Substitutions in a nanobody designed against UPF0102 protein GXZ75_09325

The target is UPF0102 protein GXZ75_09325 from Clostridia, or possibly one domain of it.

Target sequence: MTFTRLATGKKGEDEAVKELLRRGYHIITRNYRCRFGEIDIIGEKNHQLVFIEVKTRTTLAFGLPQENVNYRKQTKIRRVAQMYLVETRQFHRDISFCVVAVQLNREGKIINIEVIEEAF

Starting nanobody, numbered sequentially along the chain: QVQLVESGGGLVQAGGSLRLSCAASGFTFEPLRMAWYRQAPGKEREWVAAILTIGGYTKYADSVKGRFTISRDNAKNTVYLQMNSLKPEDTAVYYCYVFSNRRYWGQGTQVTVSA

Backbone model:
């Protein structure tokens, strides 16, 4: 039971990484955690450090509306990002926040994947 | 609506000092990172100094270390750049940068350092 949700989330994150690589991102780390929370993917593109949240859904309908990251989650991600910058001493770098929305069918195939740069 | 208002630029002789200010308002999220960039004629815009909201950590480009100091006033959402021992090569338009929910740029203020 719990394995199915973990497998779906991991599948979505793996697919997000493939799409990011295809779009010219370099992946620095995955599943960064600190006392304030976690960030799914940290990457870079065009000398910009990018903090990436992956939203994965398995739905019955094709083309569902884009899922937004709520204010509380945005605040948490922003705090975790600041801790990463402090830890790595990279606060001189330009940054952005990105959302990758992955939609899978019931069989685990990609219906849609959207990369929303500068999402929040 | 986010607004950035820069001030403090002008003409100064080499060896002199200027203090730039950037008053920032209208943010949806508290600013995460504030910085100064500059662009000299015929050159690309370059980063000069940055400050993080968390802990007030600062960093400087090598060309300005020891001469420039970035600081901020949390209560006023204002970032400053104290520029000491100015050189002709510091001549540029200086831009305030604030990252909040996205990147915001000021209109720029001219700094001219004469020999």
């Amino acid at each position: 039971m719990t394995f199915t949700r973990l497998a779906t989330g991991k599948k979505g994150e793996d697919e997000a990484v493939k799409e990011l690589l295809r779009r010219g991102y370099h992946i620095i780390t995955r599943n960064y955690r600190c006392r304030f929370g976690e960030i799914d993917i940290i990457g870079e593109k065009n000398h910009q450090l990018v903090f990436i949240e992956v939203k994965t859904r398995t739905t019955l309908a094709f083309g569902l509306p884009q899922e937004n990251v709520n204010y509380r989650k945005q605040t948490k991600i922003r705090r975790v990002a600041q801790m990463y910058l402090v830890e790595t001493r990279q606060f001189h770098r330009d940054i952005s926040f990105c959302v990758v929305a992955v939609q899978l069918n019931r069989e685990g195939k990609i219906i849609n994947i959207e990369v929303i740069e500068e999402a929040f | 609506q986010v607004q950035l208002v820069e001030s403090g630029g002008g003409l100064v002789q080499a060896g002199g000092s200027l203090r730039l200010s950037c008053a920032a308002s209208g943010f949806t999220f508290e600013p995460l990172r504030m910085a100064w960039y500059r662009q000299a004629p015929g050159k690309e815009r370059e980063w000069v100094a940055a400050i993080l909201t968390i802990g007030g950590y600062t960093k400087y480009a090598d060309s300005v270390k020891g001469r420039f100091t970035i600081s901020r006033d949390n209560a006023k959402n204002t970032v400053y750049l104290q520029m000491n021992s100015l050189k002709p090569e510091d001549t540029a338009v200086y831009y305030c940068y604030v990252f909040s929910n996205r990147r915001y740029w000021g209109q720029g203020t001219q700094v001219t350092v004469s020999a």

All structures and outcomes here are computed predictions, with no laboratory measurement behind them.

The first trial, L52S/R103S, ranks far worse than the starting design. The binder's L52, in CDR2, rests against target L85 and F91, while its R103, in CDR3, forms salt bridges with target D94 and E118. The variant has no reliable predicted pose. Serine offers neither hydrophobic bulk nor charge, so either loss could be responsible.

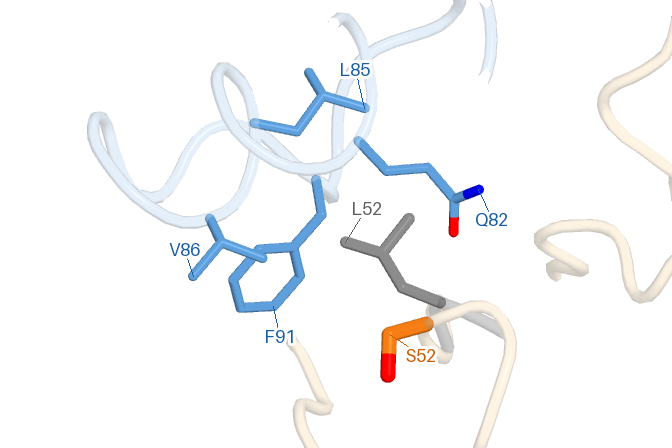
L52S overlaid on the earlier design's pose near target Q82, L85, V86 and F91, with the old side chain gray, the new one orange and target residues blue. Dashes in these pictures mark polar contacts in a single prediction; the text goes by what most predictions agree on, which may be fewer bonds.

In the second trial, L52N/Y97F, computed binding goes down sharply, again without a dependable pose. Asparagine brings a polar amide to the nonpolar site at binder position 52, and phenylalanine lacks the hydroxyl that lets Y97, in CDR3, hydrogen bond to target D94. Both changes are plausibly costly, but their effects cannot be separated.

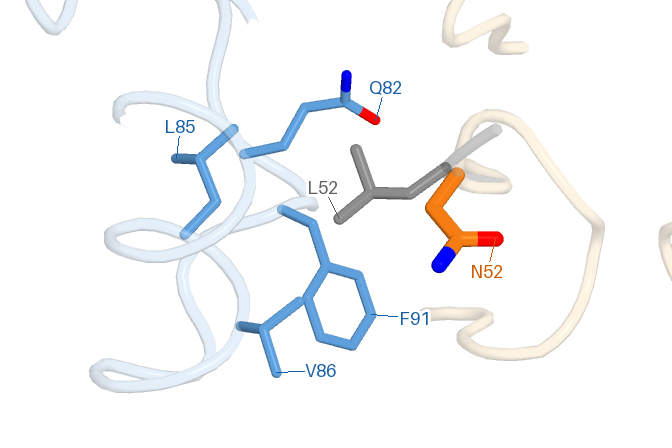
L52N overlaid on the earlier design's pose, with target Q82, L85, V86 and F91.

The third trial, S100R, is predicted to be deleterious. The backbone of S100, in the binder's CDR3, hydrogen bonds to target R78. Arginine could in principle keep that bond, but its long, positive side chain may crowd or repel R78. This remains an inference, since the variant's placement is uncertain.

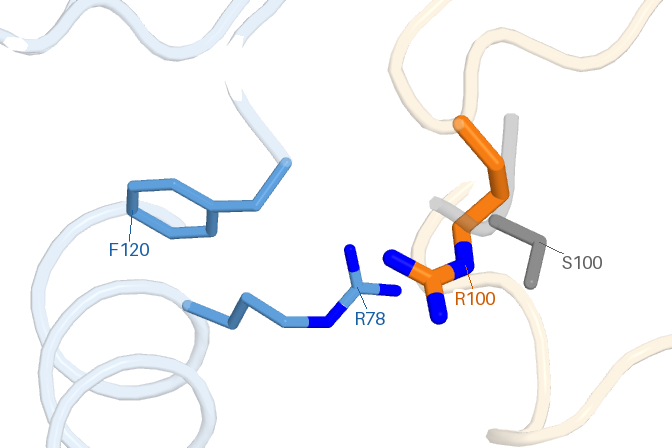
S100R overlaid on the earlier design's pose, with target R78 and F120.

Y57L, the fourth trial, is predicted to bind worse. In CDR2, the binder's Y57 lies against V86 on the target's helix and F91 in the following loop. The variant cannot be positioned with confidence. Leucine is also hydrophobic, which suggests that this surface needs the reach or flat face of the ring.

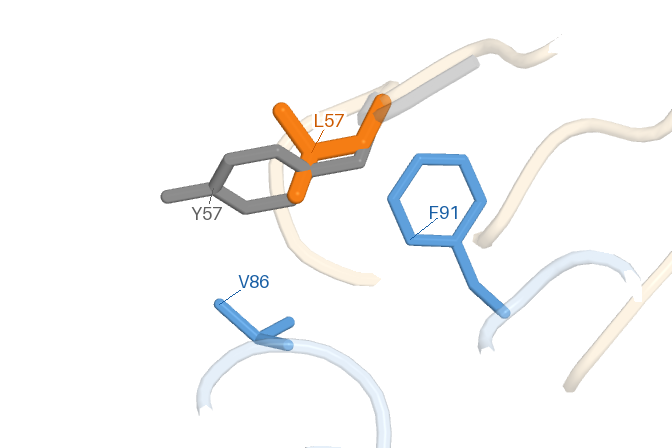
Y57L beside target V86 and F91.

The fifth trial, Y57T/N101K, also ranks worse and yields no trustworthy pose. Threonine would cover even less of target V86 and F91 than leucine. The binder's N101, in CDR3, only grazes target R78 and F120, but lysine there could bring a like charge toward R78. Loss of the ring may be enough to explain the result, although a cost from lysine is possible.

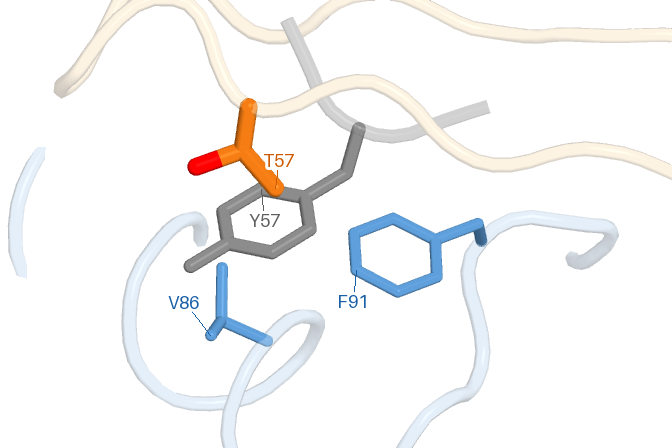
Y57T beside target V86 and F91.

With L52W/K59R, the sixth trial, computed binding goes down. The binder's K59, in CDR2, lies against target F91 and hydrogen bonds to H92 and the backbone of R89. Arginine keeps the positive charge in a bulkier group, and tryptophan may be too large for the space L52 fills. The pose is too uncertain to show whether either is at fault.

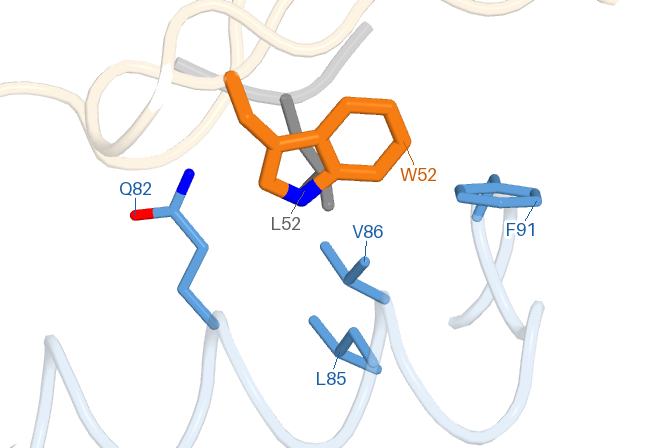
L52W with target Q82, L85, V86 and F91.

The seventh trial, F29K, is predicted to bind better. In the binder's CDR1, F29 packs against target Y71, Q74 and R78, whereas lysine makes a hydrogen bond to Q74. This part of the target is largely polar, and a flexible hydrogen bond donor appears to suit it better than a phenyl ring. The F29K variant becomes the best design so far.

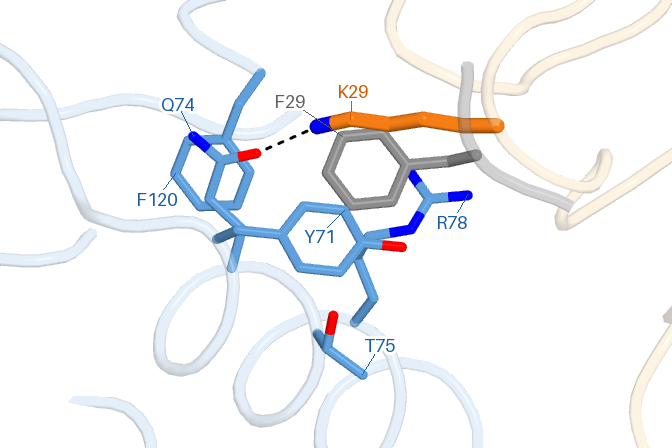
F29K among target Y71, Q74, T75, R78 and F120.

E30W, the eighth trial, is predicted to be neutral. Binder position 30, in CDR1, hydrogen bonds to target R78 through its backbone both before and after, which probably explains why such a different side chain is tolerated. Elsewhere, the binder's R103 gains a hydrogen bond to the backbone of target I95, without evident benefit. E30 is retained.

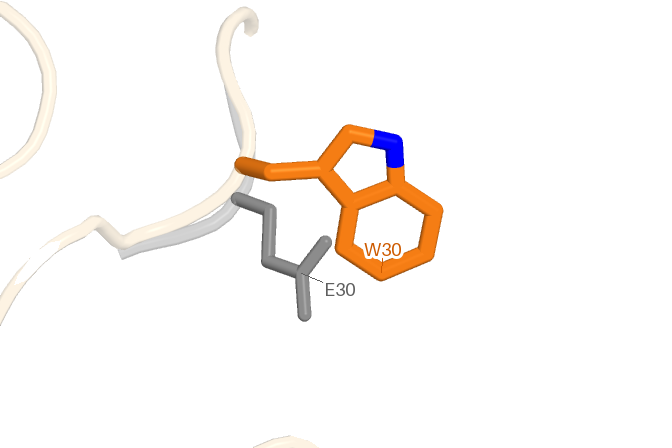
E30W, with no target residue close enough to be drawn.

The ninth trial, R33A, ranks far worse than the best design so far. The binder's R33, in CDR1, hydrogen bonds to the backbone of the target loop at F91, H92 and R93. Alanine has no side-chain donor, and the variant lacks a credible pose. A long side chain that reaches this loop's carbonyl oxygens therefore seems to be an important anchor.

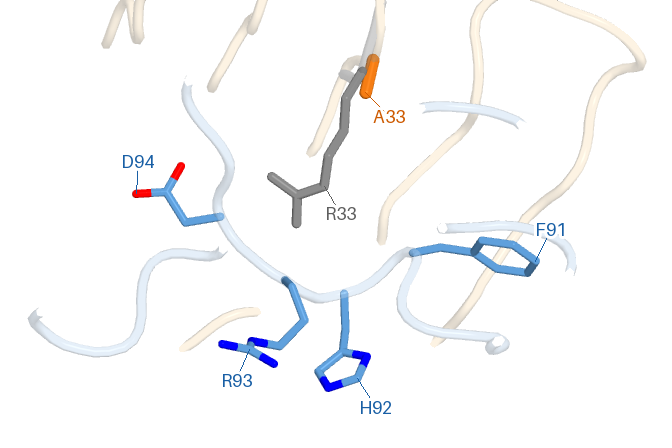
R33A overlaid on the earlier design's pose, with target F91, H92, R93 and D94.

In the tenth trial, L32I/L52W, computed binding drops steeply and no firm pose emerges. The binder's L32, in CDR1, sits between the target's helix, at R78 and Q82, and its strand, at I95 and F97. Isoleucine branches closer to the backbone and may fit this groove poorly. It is paired with the bulky W52, however, so its own cost is unknown.

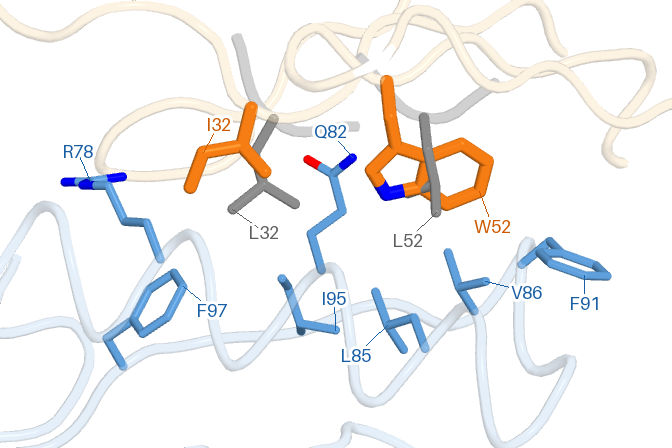
L32I/L52W with target R78, Q82, L85, V86, F91, I95 and F97.

The eleventh trial, R33K/I54Q, is predicted to be beneficial. The binder's K33 keeps the hydrogen bonds to the backbone of target F91 and R93, though not H92, so lysine can evidently supply the donor that alanine lacks. In CDR2, Q54 preserves isoleucine's backbone hydrogen bond and packing with target Q82, and its amide may be a better neighbor for that polar residue. The binder's K29 also now packs against target R78. These small shifts do not show which substitution brings the gain, and both are carried forward with F29K.

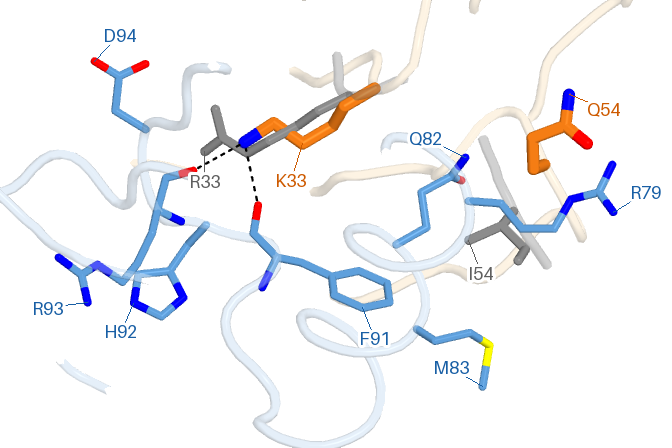
R33K/I54Q with target R79, Q82, M83 and the stretch from F91 to D94.

N101V, the twelfth trial, ranks about the same as the best design so far. The binder's N101 only brushes target F120, and valine packs against it. The nonpolar pairing is chemically reasonable but may be too peripheral to matter, and it is not adopted.

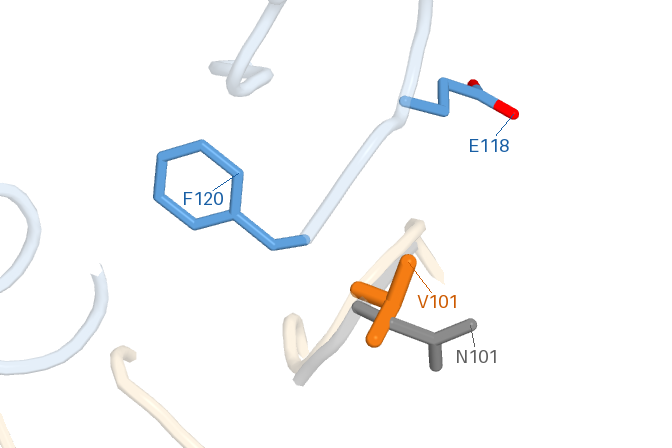
N101V near target E118 and F120.

The thirteenth trial, L32W/Q54S, is predicted to bind worse. The binder's W32 keeps leucine's contacts, extends to target A81 and L85, and adds hydrogen bonds to the backbone of R78 and, from its own backbone, to Q82. Meanwhile, S54 loses its hydrogen bond to target Q82 and hardly reaches it. Binder E30 loses its backbone bond to target R78, and binder K29 stops packing against R78 while their positive charges lie close together. The large ring may displace CDR1, or the short serine may be the main cost. In either case, the added contacts do not make up for the losses.

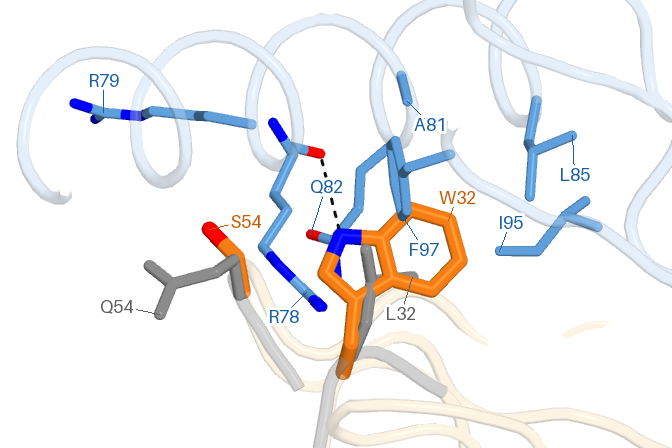
L32W/Q54S with target R78, R79, A81, Q82, L85, I95 and F97.

With K29G, the fourteenth trial, computed binding goes down. The binder's K29 hydrogen bonds to target Q74 and packs against R78 and F120, while glycine holds no lasting contact and may also loosen CDR1. The earlier advantage of lysine thus probably comes from its own interactions, beyond the mere removal of phenylalanine.

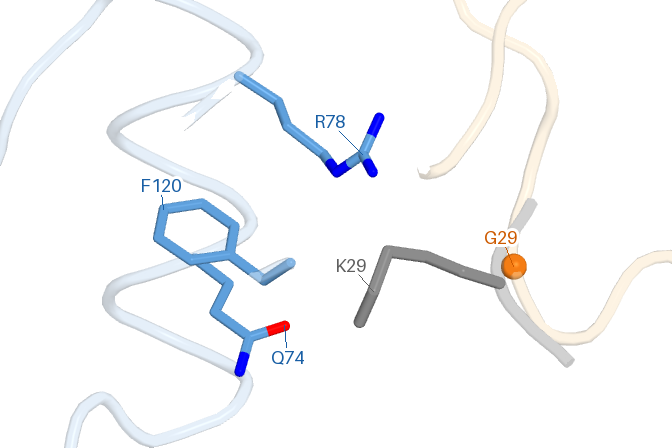
K29G near target Q74, R78 and F120.

The fifteenth trial, K29F/F99L, ranks far worse, and its pose is unreliable. Restoring phenylalanine at binder position 29 removes the donor for target Q74 and reverses a favorable substitution. In CDR3, the binder's F99 lies along the target strand at I95, S96 and F97, which leucine would probably cover less fully. The size of the drop suggests that F99 matters too, but F99L is not tested alone.

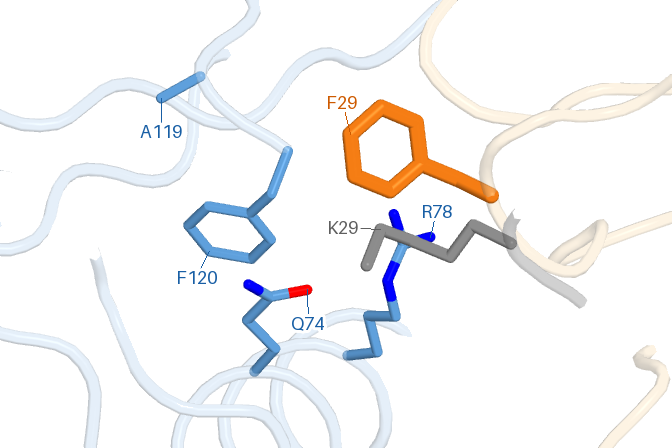
K29F with target Q74, R78, A119 and F120.

K59D, the sixteenth trial, is predicted to bind far better. The binder's D59 gives up lysine's hydrogen bond to the backbone of target R89 but still packs against F91, and the binder's framework residue W47 now packs against F91 as well. The shorter side chain may let that ring settle more closely. A negative charge may also suit a target loop bearing R89 and R93, consistent with the poor result for the variant containing K59R, although no salt bridge from D59 appears. The substitution is kept.

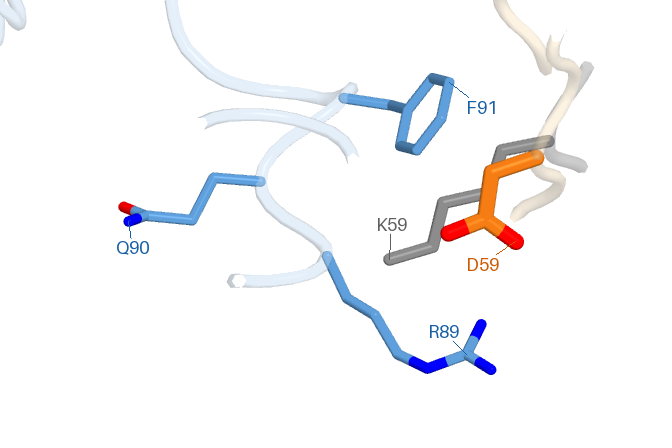
K59D beside target R89, Q90 and F91.

The best design overall carries F29K/R33K/I54Q/K59D. It ranks far better than the starting design, and its interface is predicted with confidence.

Final nanobody: QVQLVESGGGLVQAGGSLRLSCAASGFTKEPLKMAWYRQAPGKEREWVAAILTQGGYTDYADSVKGRFTISRDNAKNTVYLQMNSLKPEDTAVYYCYVFSNRRYWGQGTQVTVSA

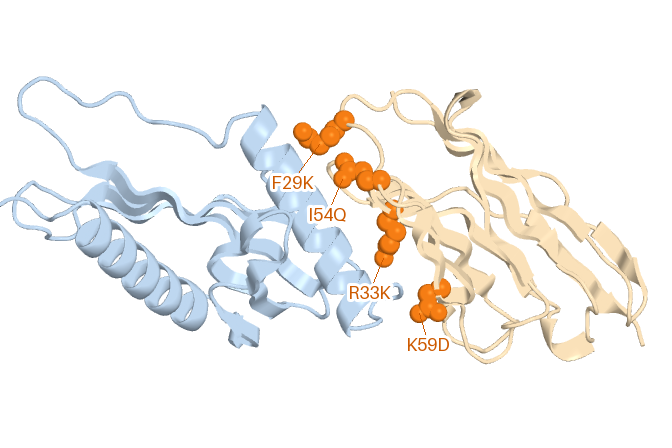
The final complex, with the target pale blue, the binder pale orange and the side chains that differ from the start as orange spheres.

The predictions favor a binder that surrounds target F91 and covers the adjoining helix and strand with well-fitted hydrophobic side chains. Binder W47, A50, L52, Y57 and D59 enclose F91, with L52 also reaching target L85 and Y57 reaching M83 and V86. Binder L32 fills the groove between helix and strand, and F99 covers the strand. The ring at 57 is supported by a single substitution, whereas the preference for leucine at 32 and 52 and phenylalanine at 99 rests on paired ones.

Around this core, the predictions favor a long, positive donor at binder position 33 for the target's loop backbone, lysine at 29 for target Q74, and a short, acidic residue at 59. Glutamine at 54 is compatible with target Q82, binder Y97 and R103 engage target D94, and the backbones of binder E30 and S100 hold target R78. Positions 30 and 101 tolerate tryptophan and valine, respectively, without gain. The changes to avoid are stripping the side chain at 29 or 33, shrinking the ring at 57, placing arginine at 100 and, less certainly, returning a positive charge to 59 or replacing either core leucine with a polar, bulky or differently branched residue.